# Reading a minibinder's interface with rice NSHB1

The surface this binder covers on NSHB1, an anaerobic nitrite reductase from rice (Oryza sativa subsp. japonica), is mostly helical, with nonpolar side chains set among polar and charged ones. The binder is a helical miniprotein of 68 residues.

Target sequence: MALVEDNNAVAVSFSEEQEALVLKSWAILKKDSANIALRFFLKIFEVAPSASQMFSFLRNSDVPLEKNPKLKTHAMSVFVMTCEAAAQLRKAGKVTVRDTTLKRLGATHLKYGVGDAHFEVVKFALLDTIKEEVPADMWSPAMKSAWSEAYDHLVAAIKQEMKPAE

Starting binder: SSPLLIKVYYDFLMGPLRGMDYDAMAAANRRYARQVAAGDPDASDDFLRALERIFLKWEREAEERARQ

Computed backbone of the complex, before any changes:
Amino acid sequence: MALVEDNNAVAVSFSEEQEALVLKSWAILKKDSANIALRFFLKIFEVAPSASQMFSFLRNSDVPLEKNPKLKTHAMSVFVMTCEAAAQLRKAGKVTVRDTTLKRLGATHLKYGVGDAHFEVVKFALLDTIKEEVPADMWSPAMKSAWSEAYDHLVAAIKQEMKPAE
Amino acid sequence: SSPLLIKVYYDFLMGPLRGMDYDAMAAANRRYARQVAAGDPDASDDFLRALERIFLKWEREAEERARQ
Repeated sequence: MALVEDNNAVAVSFSEEQEALVLKSWAILKKDSANIALRFFLKIFEVAPSASQMFSFLRNSDVPLEKNPKLKTHAMSVFVMTCEAAAQLRKAGKVTVRDTTLKRLGATHLKYGVGDAHFEVVKFALLDTIKEEVPADMWSPAMKSAWSEAYDHLVAAIKQEMKPAE
Repeated sequence: SSPLLIKVYYDFLMGPLRGMDYDAMAAANRRYARQVAAGDPDASDDFLRALERIFLKWEREAEERARQ
């Protein structure tokens, strides 16, 4: 039915079976997304305490992190957007990586080296949060791989948009 | 496919969103939660469009301030 050319990289590296695993787990997680999202962000700050300084609403607050209303709002928006993008990855078919990307990633890596470390902290926190929140019998190496690869595709798309115009 | 959606996701993830309309974001979050509880199939698309709209407004305002 559908003819897929330039989007085949997504289809090859993120299978229908992986999509089904993401959809199955997300159907459960999204029912408690506000609470799960807050725990996700708190885990980021446990691993990388200095990351909290990136958020202006945290720098000027005396409220404990877990009670900060702007953090709760921000965390839910980010978490839901991440998981919904992962759930729609194959439908969208929009992540492409060009053959010349290796040279650009090298130059971009120097420019965004701190950003790469940030993406890895977020990846750990995301996967560990999902592990803690899905039913224990649903978590498996295949489930971890599905979320990991979906996240990696989202990061690749982000890095594509971060490239200099030149 | 929306390069704008990817940019919105990056900026939210990286966190430097001074002047963002958190009341509008909270409203979008609450609508999403209601739609999920109701089994509304439009929850995902409605949420992403709402965040995109909020971010575009913020981006225009940030650009305006930078020109001053």

All structures and binding effects here are computed from modelled interfaces, not measured. Each variant alters the binder and is compared with the working design, the best one so far.

## Variant 1

Would one expect weaker predicted binding with isoleucine in place of Tyr9 and aspartate in place of Arg18? No, comparable binding is expected. On helix 1, Ile9 still meets target Met81 but gives up Ile158 and the hydrogen bond to Thr82. In a loop, Asp18 gains a hydrogen bond to target Ser56, perhaps compensating. The starting binder remains the working design.

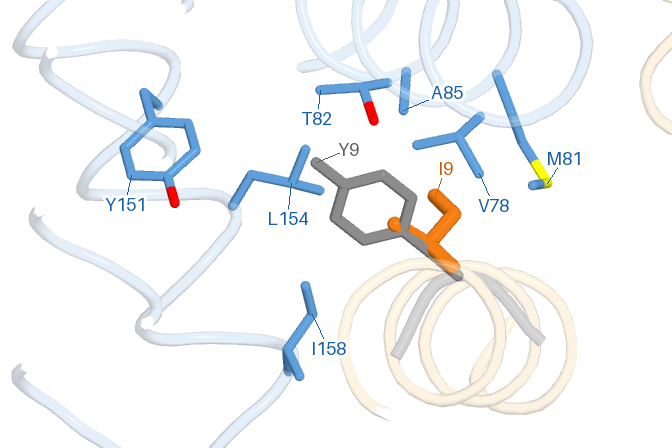
Isoleucine (orange) in place of Tyr9 (gray), with target residues including Met81, Thr82 and Ile158 in blue. Throughout, dashed lines are the polar contacts of just the one model drawn; the text counts only contacts that most of the models share.

## Variant 2

Do leucine in place of Ile6 and isoleucine in place of Tyr9 leave the target bound more firmly? No, just as firmly, by prediction. Leu6, on helix 1, covers target Ala157, Ile158 and Glu161 as its isomer does. Ile9 loses target Thr82 but retains Met81 and Ile158, suggesting that the tyrosine hydroxyl is dispensable. Neither substitution is kept.

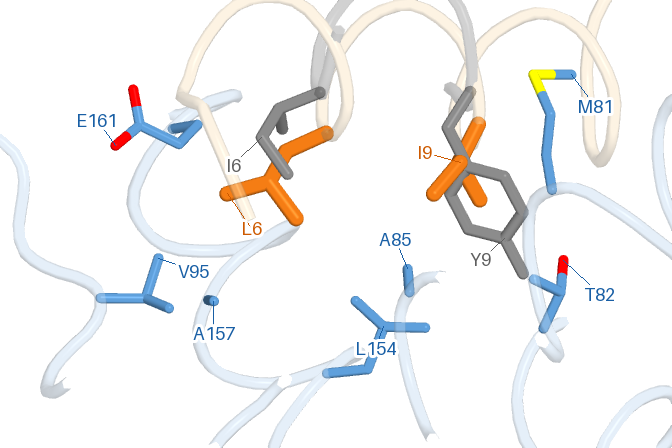
Leucine and isoleucine in place of Ile6 and Tyr9, with target Met81, Ala157 and Glu161.

## Variant 3

How does the variant with phenylalanine in place of Ser2 and isoleucine in place of Tyr9 bind? It is predicted to bind much as the working design does, and is set aside. Ser2 has no steady partner, whereas the ring reaches target Ala85, Leu89, Ala92 and Gly93. Ile9 retains only target Met81, and losses elsewhere in the shifted pose may cancel the new packing.

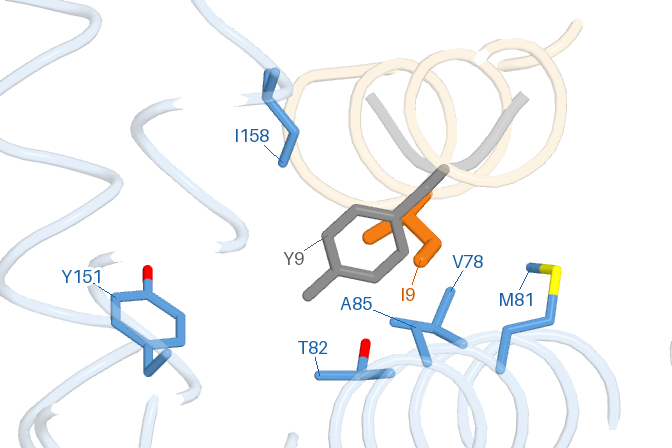
Isoleucine in place of Tyr9, with target Val78, Met81 and Thr82.

## Variant 4

Would binding be better or worse with methionine in place of Phe12 and tryptophan in place of Leu51? Neither; it is expected to be similar, so the working design stands. Met12, on helix 1, still lies against target Val78 and Met81, adding Thr82 but losing the backbone hydrogen bond to His74. On helix 3, Trp51 inherits leucine's contacts with target Ser77 and Met81. Both sites seem to accept other nonpolar shapes.

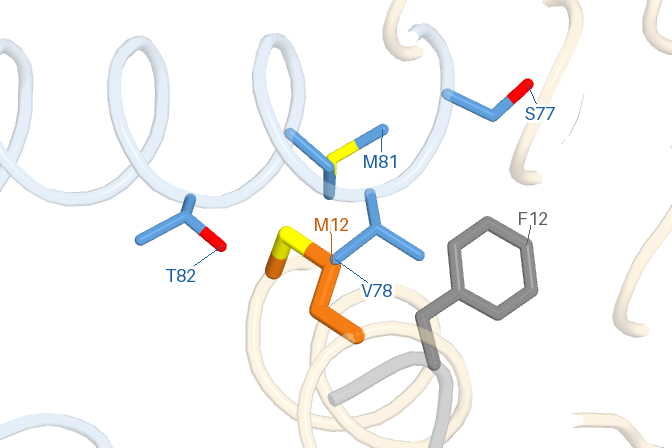
Methionine in place of Phe12 near target Val78 and Met81, with the old binder laid onto the new pose.

## Variant 5

Should we expect glutamine in place of Ser1 and phenylalanine in place of Tyr32 to leave binding intact, or change it? Change it for the worse, the prediction says, and both are dropped. Lacking a hydroxyl, Phe32 on helix 2 loses the hydrogen bond to target Glu84, while keeping Val80 and adding Lys30. Gln1 newly touches target Val95. The pose shifts and helix 3 loses its bonds to target Gln88, so the cost may extend beyond the hydroxyl.

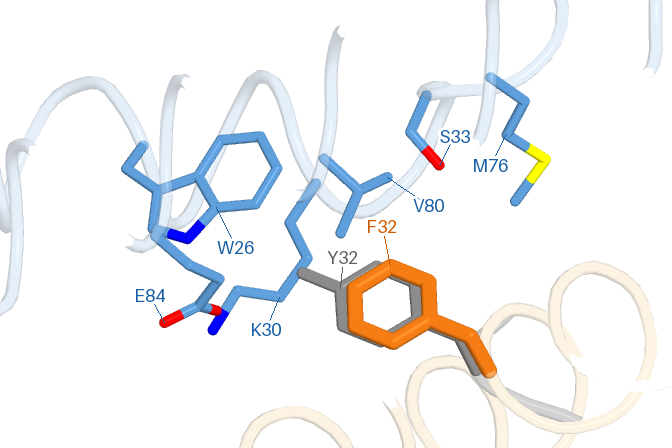
Phenylalanine in place of Tyr32, with target Lys30, Val80 and Glu84.

## Variant 6

Is affinity gained or lost with glycine in place of Pro3 and leucine in place of Met25? Neither; predicted affinity is conserved, and the pair is not adopted. Pro3 only grazes target Glu161, while the more flexible glycine bonds backbone to backbone with target Thr96. On helix 2, Leu25 trades packing against target Thr73 for light contact with Thr73 and Ser77.

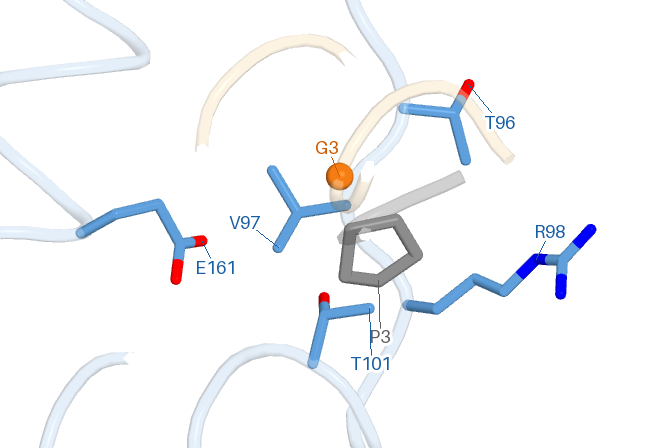
Glycine in place of Pro3, with target Thr96 and Glu161.

## Variant 7

Would one anticipate poorer modelled binding with glutamine in place of Tyr22 and aspartate in place of Tyr32? Yes, binding is predicted to be far weaker, and the variant is discarded. Tyr22 normally rests against target Phe57, Lys70 and Thr73 and bonds to His74, while Tyr32 covers target Val80 and bonds to Glu84. No reliable pose emerges for the variant, so we can only infer that losing both rings, and perhaps placing an acid near Glu84, unseats helix 2.

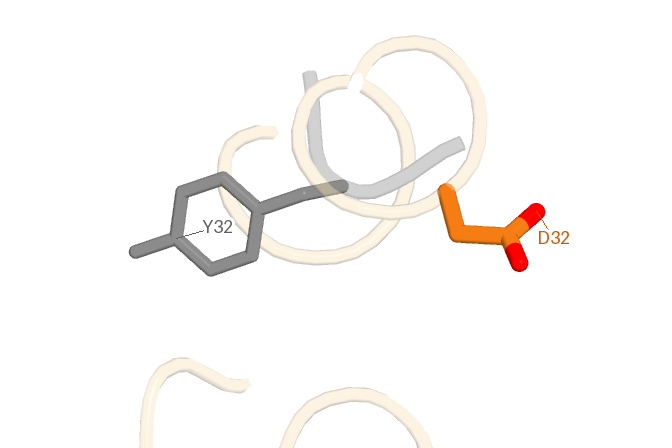
Aspartate in place of Tyr32, with the old binder laid onto the new pose and no target residue close enough to draw.

## Variant 8

Is the target held more firmly with leucine in place of Ile6 and methionine in place of Ala26? No, less firmly in the model, so neither stays. Leu6 keeps the same partners, and Met26, like alanine, merely brushes target Thr73, which explains little. The cause may be the shifted pose, which separates binder Tyr22 from target Phe57 and Lys70 and breaks Phe12's backbone bond to target His74.

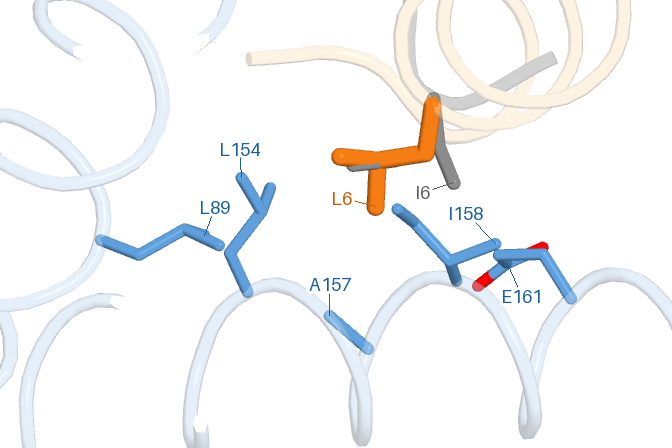
Leucine in place of Ile6, with target Ala157, Ile158 and Glu161.

## Variant 9

How does binding compare with glutamate in place of Tyr10 and tryptophan in place of Met14? It is predicted to be about the same, leaving the working design unchanged. Position 10 leaves target Phe119, Ile158 and Met162, a nonpolar patch ill suited to a charge, for Thr108 and Tyr112. The larger Trp14 keeps target His118 and adds Tyr112, Gly113 and Val114, possibly making up the difference.

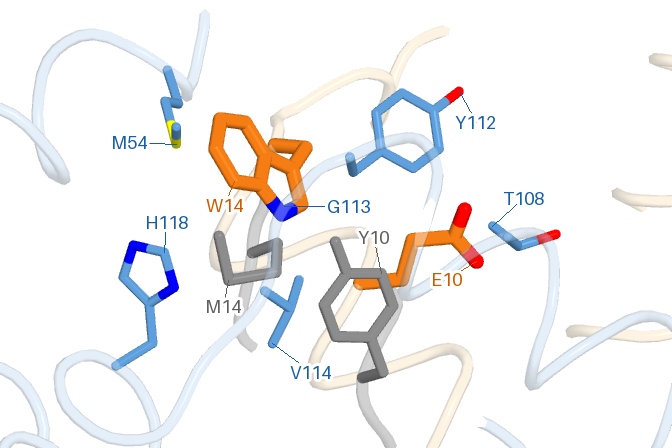
Glutamate and tryptophan in place of Tyr10 and Met14 near target Thr108, Tyr112 and His118, with the old binder laid onto the new pose.

## Variant 10

Would the binder do better or worse with methionine in place of Leu13 and leucine in place of Arg18? Slightly worse, by prediction, so both are left behind. Met13 keeps target Phe119 but exchanges Val122 for Gly115 and His118, gaining a backbone hydrogen bond. Leu18 only skims target Ser56. Binder Phe12 also loses its bond to target His74 as the pose shifts, which may contribute.

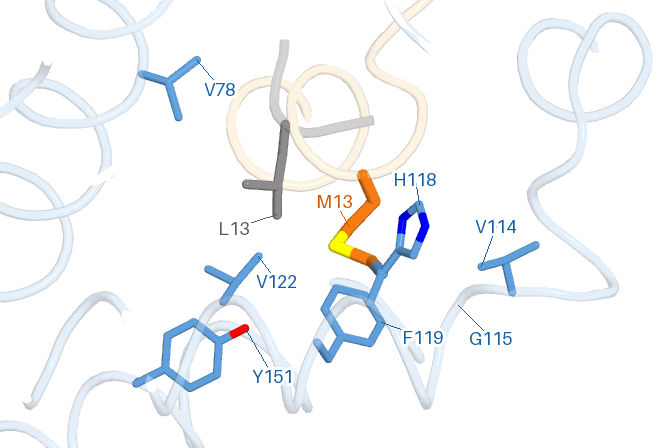
Methionine in place of Leu13, with target His118, Phe119 and Val122.

## Variant 11

Should we expect isoleucine in place of Tyr9 and tyrosine in place of Phe47 to preserve binding or change it? Preserve it, according to the model, and the working design holds. On helix 3, Tyr47 stays against target Val80 and hydrogen-bonds to Ser77, where phenylalanine can only pack. That may balance Ile9's loss of target Thr82 and Ile158.

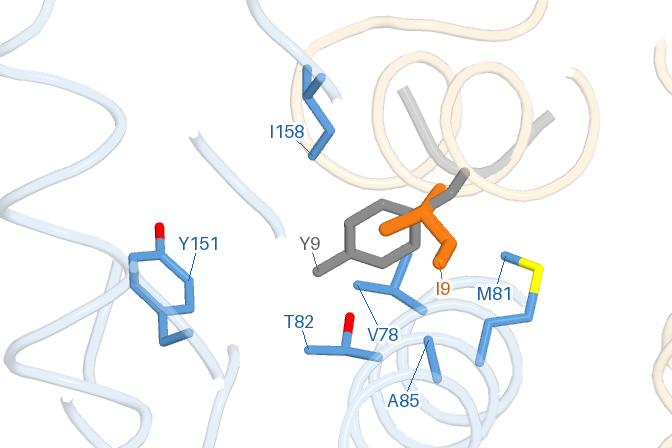
Isoleucine in place of Tyr9, with target Met81, Thr82 and Ile158.

## Variant 12

Does the variant with methionine in place of Val8 and tyrosine in place of Asp11 gain or lose affinity? It gains predicted affinity and becomes the working design. Valine scarcely reaches target Met81, but the longer methionine settles against it, as binder Leu5 now does. Position 11 has no steady partner before or after. Fuller burial of Met81 is a plausible reason, though removing a charge from helix 1 could also matter.

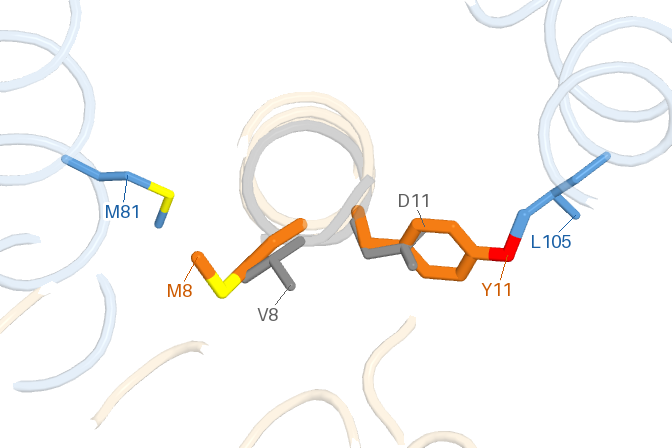
Methionine and tyrosine in place of Val8 and Asp11, with target Met81 and Leu105.

## Variant 13

Would one anticipate a drop in predicted binding with asparagine in place of Phe12 and serine in place of Asn29? Yes, binding is expected to be far weaker, and neither is retained. The small, polar Asn12 keeps target His74 and Val78 but loses Ser77 and Met81. On helix 2, Ser29 still touches target Met76, yet seems too short for asparagine's hydrogen bonds to target Ser77 and the Thr73 backbone. Either loss could dominate.

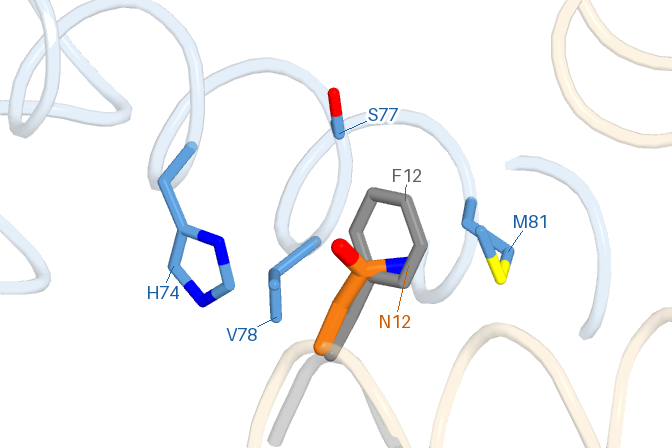
Asparagine in place of Phe12, with target His74, Ser77, Val78 and Met81.

## Variant 14

Do aspartate in place of Arg18 and leucine in place of Met25 leave the target bound more firmly? Yes, slightly more firmly by prediction, and both join the working design. Arginine hardly meets target Ser56, whereas aspartate, a good acceptor, hydrogen-bonds to it. Leu25 sits more lightly on target Thr73 than methionine does. The new bond may help, although each substitution appears earlier in a neutral pair.

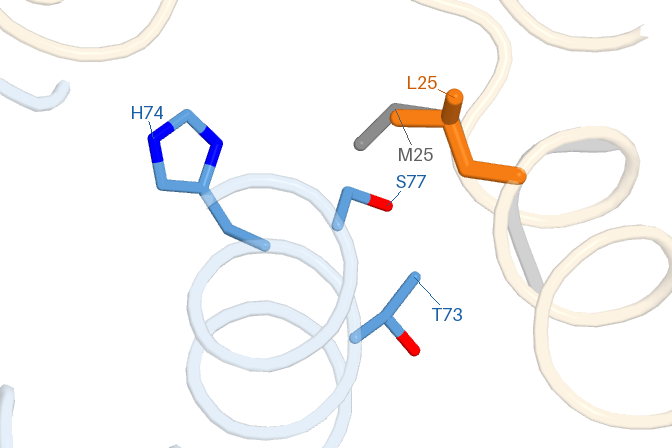
Leucine in place of Met25, with target Thr73, His74 and Ser77.

## Variant 15

How does the variant with arginine in place of Lys7 and phenylalanine in place of Tyr32 bind? Much like the working design, the model suggests, so it is passed over. Position 7 trades packing on target Leu102 for a salt bridge to Glu161, but approaches the target's positive Arg98. Phe32 loses the bond to target Glu84 while adding Trp26 and Lys30. Gains and losses apparently balance.

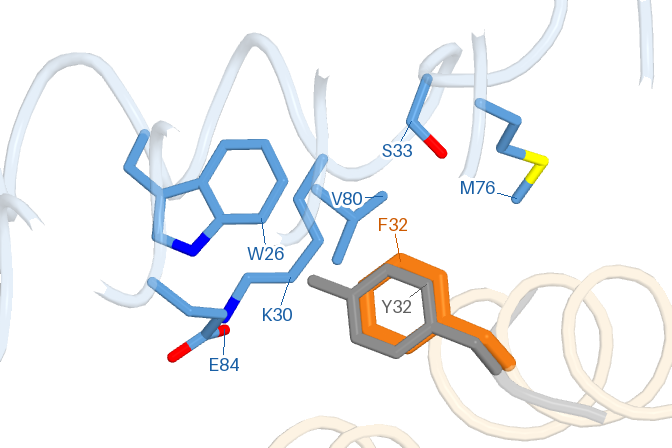
Phenylalanine in place of Tyr32, with target Trp26, Lys30 and Glu84.

## Variant 16

Would binding now be better or worse with leucine in place of Ile6 and isoleucine in place of Tyr9? Slightly better, as computed, and both are carried forward. Leu6 adds target Glu161 to Ala157 and Ile158. Ile9 gives up target Thr82 but holds Met81, Leu154 and Ile158. The same pair is neutral in variant 2, so its value seems to depend on the substitutions adopted since.

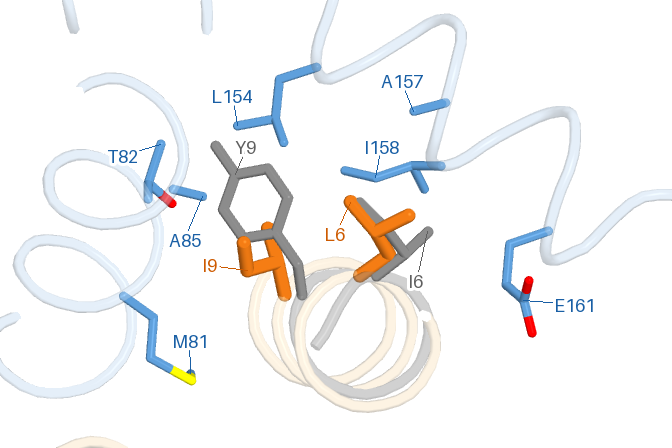
Leucine and isoleucine in place of Ile6 and Tyr9, with target Met81, Leu154, Ile158 and Glu161.

## Variant 17

Should we expect arginine in place of Lys7 and tyrosine in place of Phe47 to leave binding intact, or change it? Leave it intact, by prediction, and neither is taken up. Arg7 keeps target Met162 and forms a salt bridge with Glu161, while Tyr47 gains a bond to target Ser77. Perhaps offsetting this, binder Tyr10 loses target Phe119, and Tyr32 its bond to target Glu84.

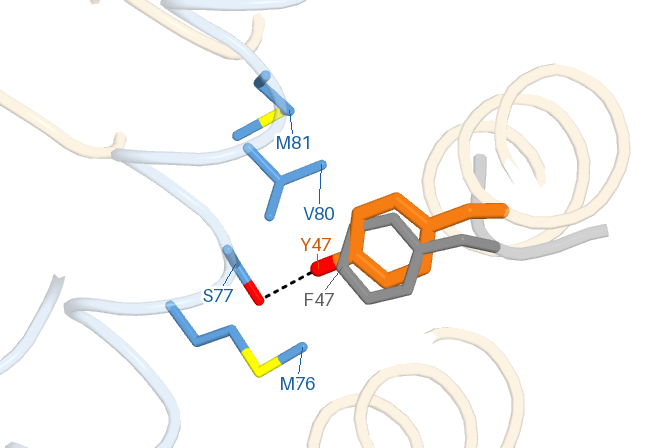
Tyrosine in place of Phe47, with target Ser77 and Val80.

## Variant 18

Is affinity gained or lost with tryptophan in place of Phe12 and alanine in place of Leu48? Neither; modelled affinity is conserved, and the working design stays. Trp12 reproduces phenylalanine's contacts with target His74, Ser77, Val78 and Met81. The short Ala48 lets go of target Met81, a loss perhaps tolerated because helix 1 also covers that residue.

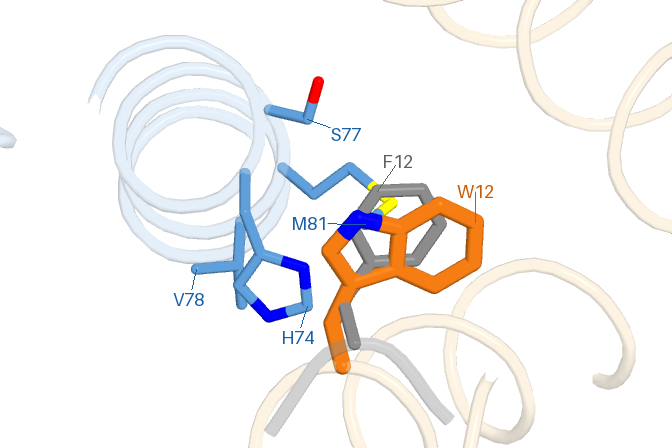
Tryptophan in place of Phe12, with target His74, Ser77, Val78 and Met81.

## What this target wants

The best design overall is variant 16, which carries Leu6, Met8, Ile9, Tyr11, Asp18 and Leu25. Its interface is modelled with confidence, and it is predicted to bind far better than the start.

Final binder: SSPLLLKMIYYFLMGPLDGMDYDALAAANRRYARQVAAGDPDASDDFLRALERIFLKWEREAEERARQ

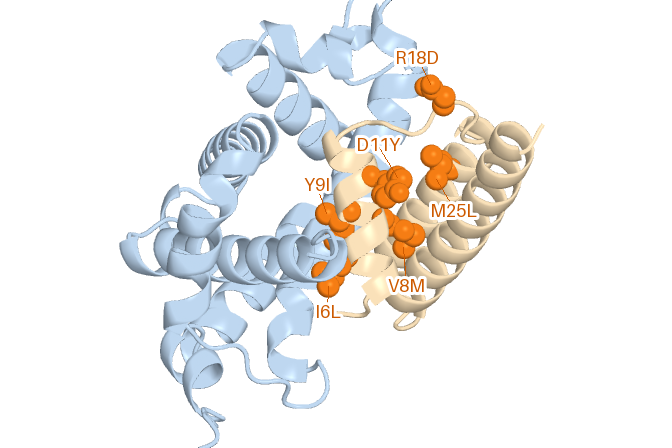
The final complex, with the target pale blue, the binder pale orange and side chains that differ from the start as orange spheres.

The predictions favor a broad nonpolar face on helix 1. Binder Leu5, Met8, Ile9 and Phe12 gather around target Met81, while binder Leu6, Tyr10 and Leu13 extend the cover toward target Ile158 and Phe119. Position 12 appears to want nonpolar bulk, whether phenylalanine, methionine or tryptophan.

On helix 2, they favor Tyr22 against target His74, Asn29 bonding to target Thr73 and Ser77, and an aromatic ring at 32 over target Val80. Aspartate at loop position 18 suits target Ser56, while helix 3 tolerates the changes tried at 47, 48 and 51.

They most disfavor smaller polar residues at binder positions 22 and 32 together, or 12 and 29 together, though paired substitutions leave each position's share uncertain. An added salt bridge or hydrogen bond often brings no predicted gain, so each is best judged alongside what the rest of the interface gives up.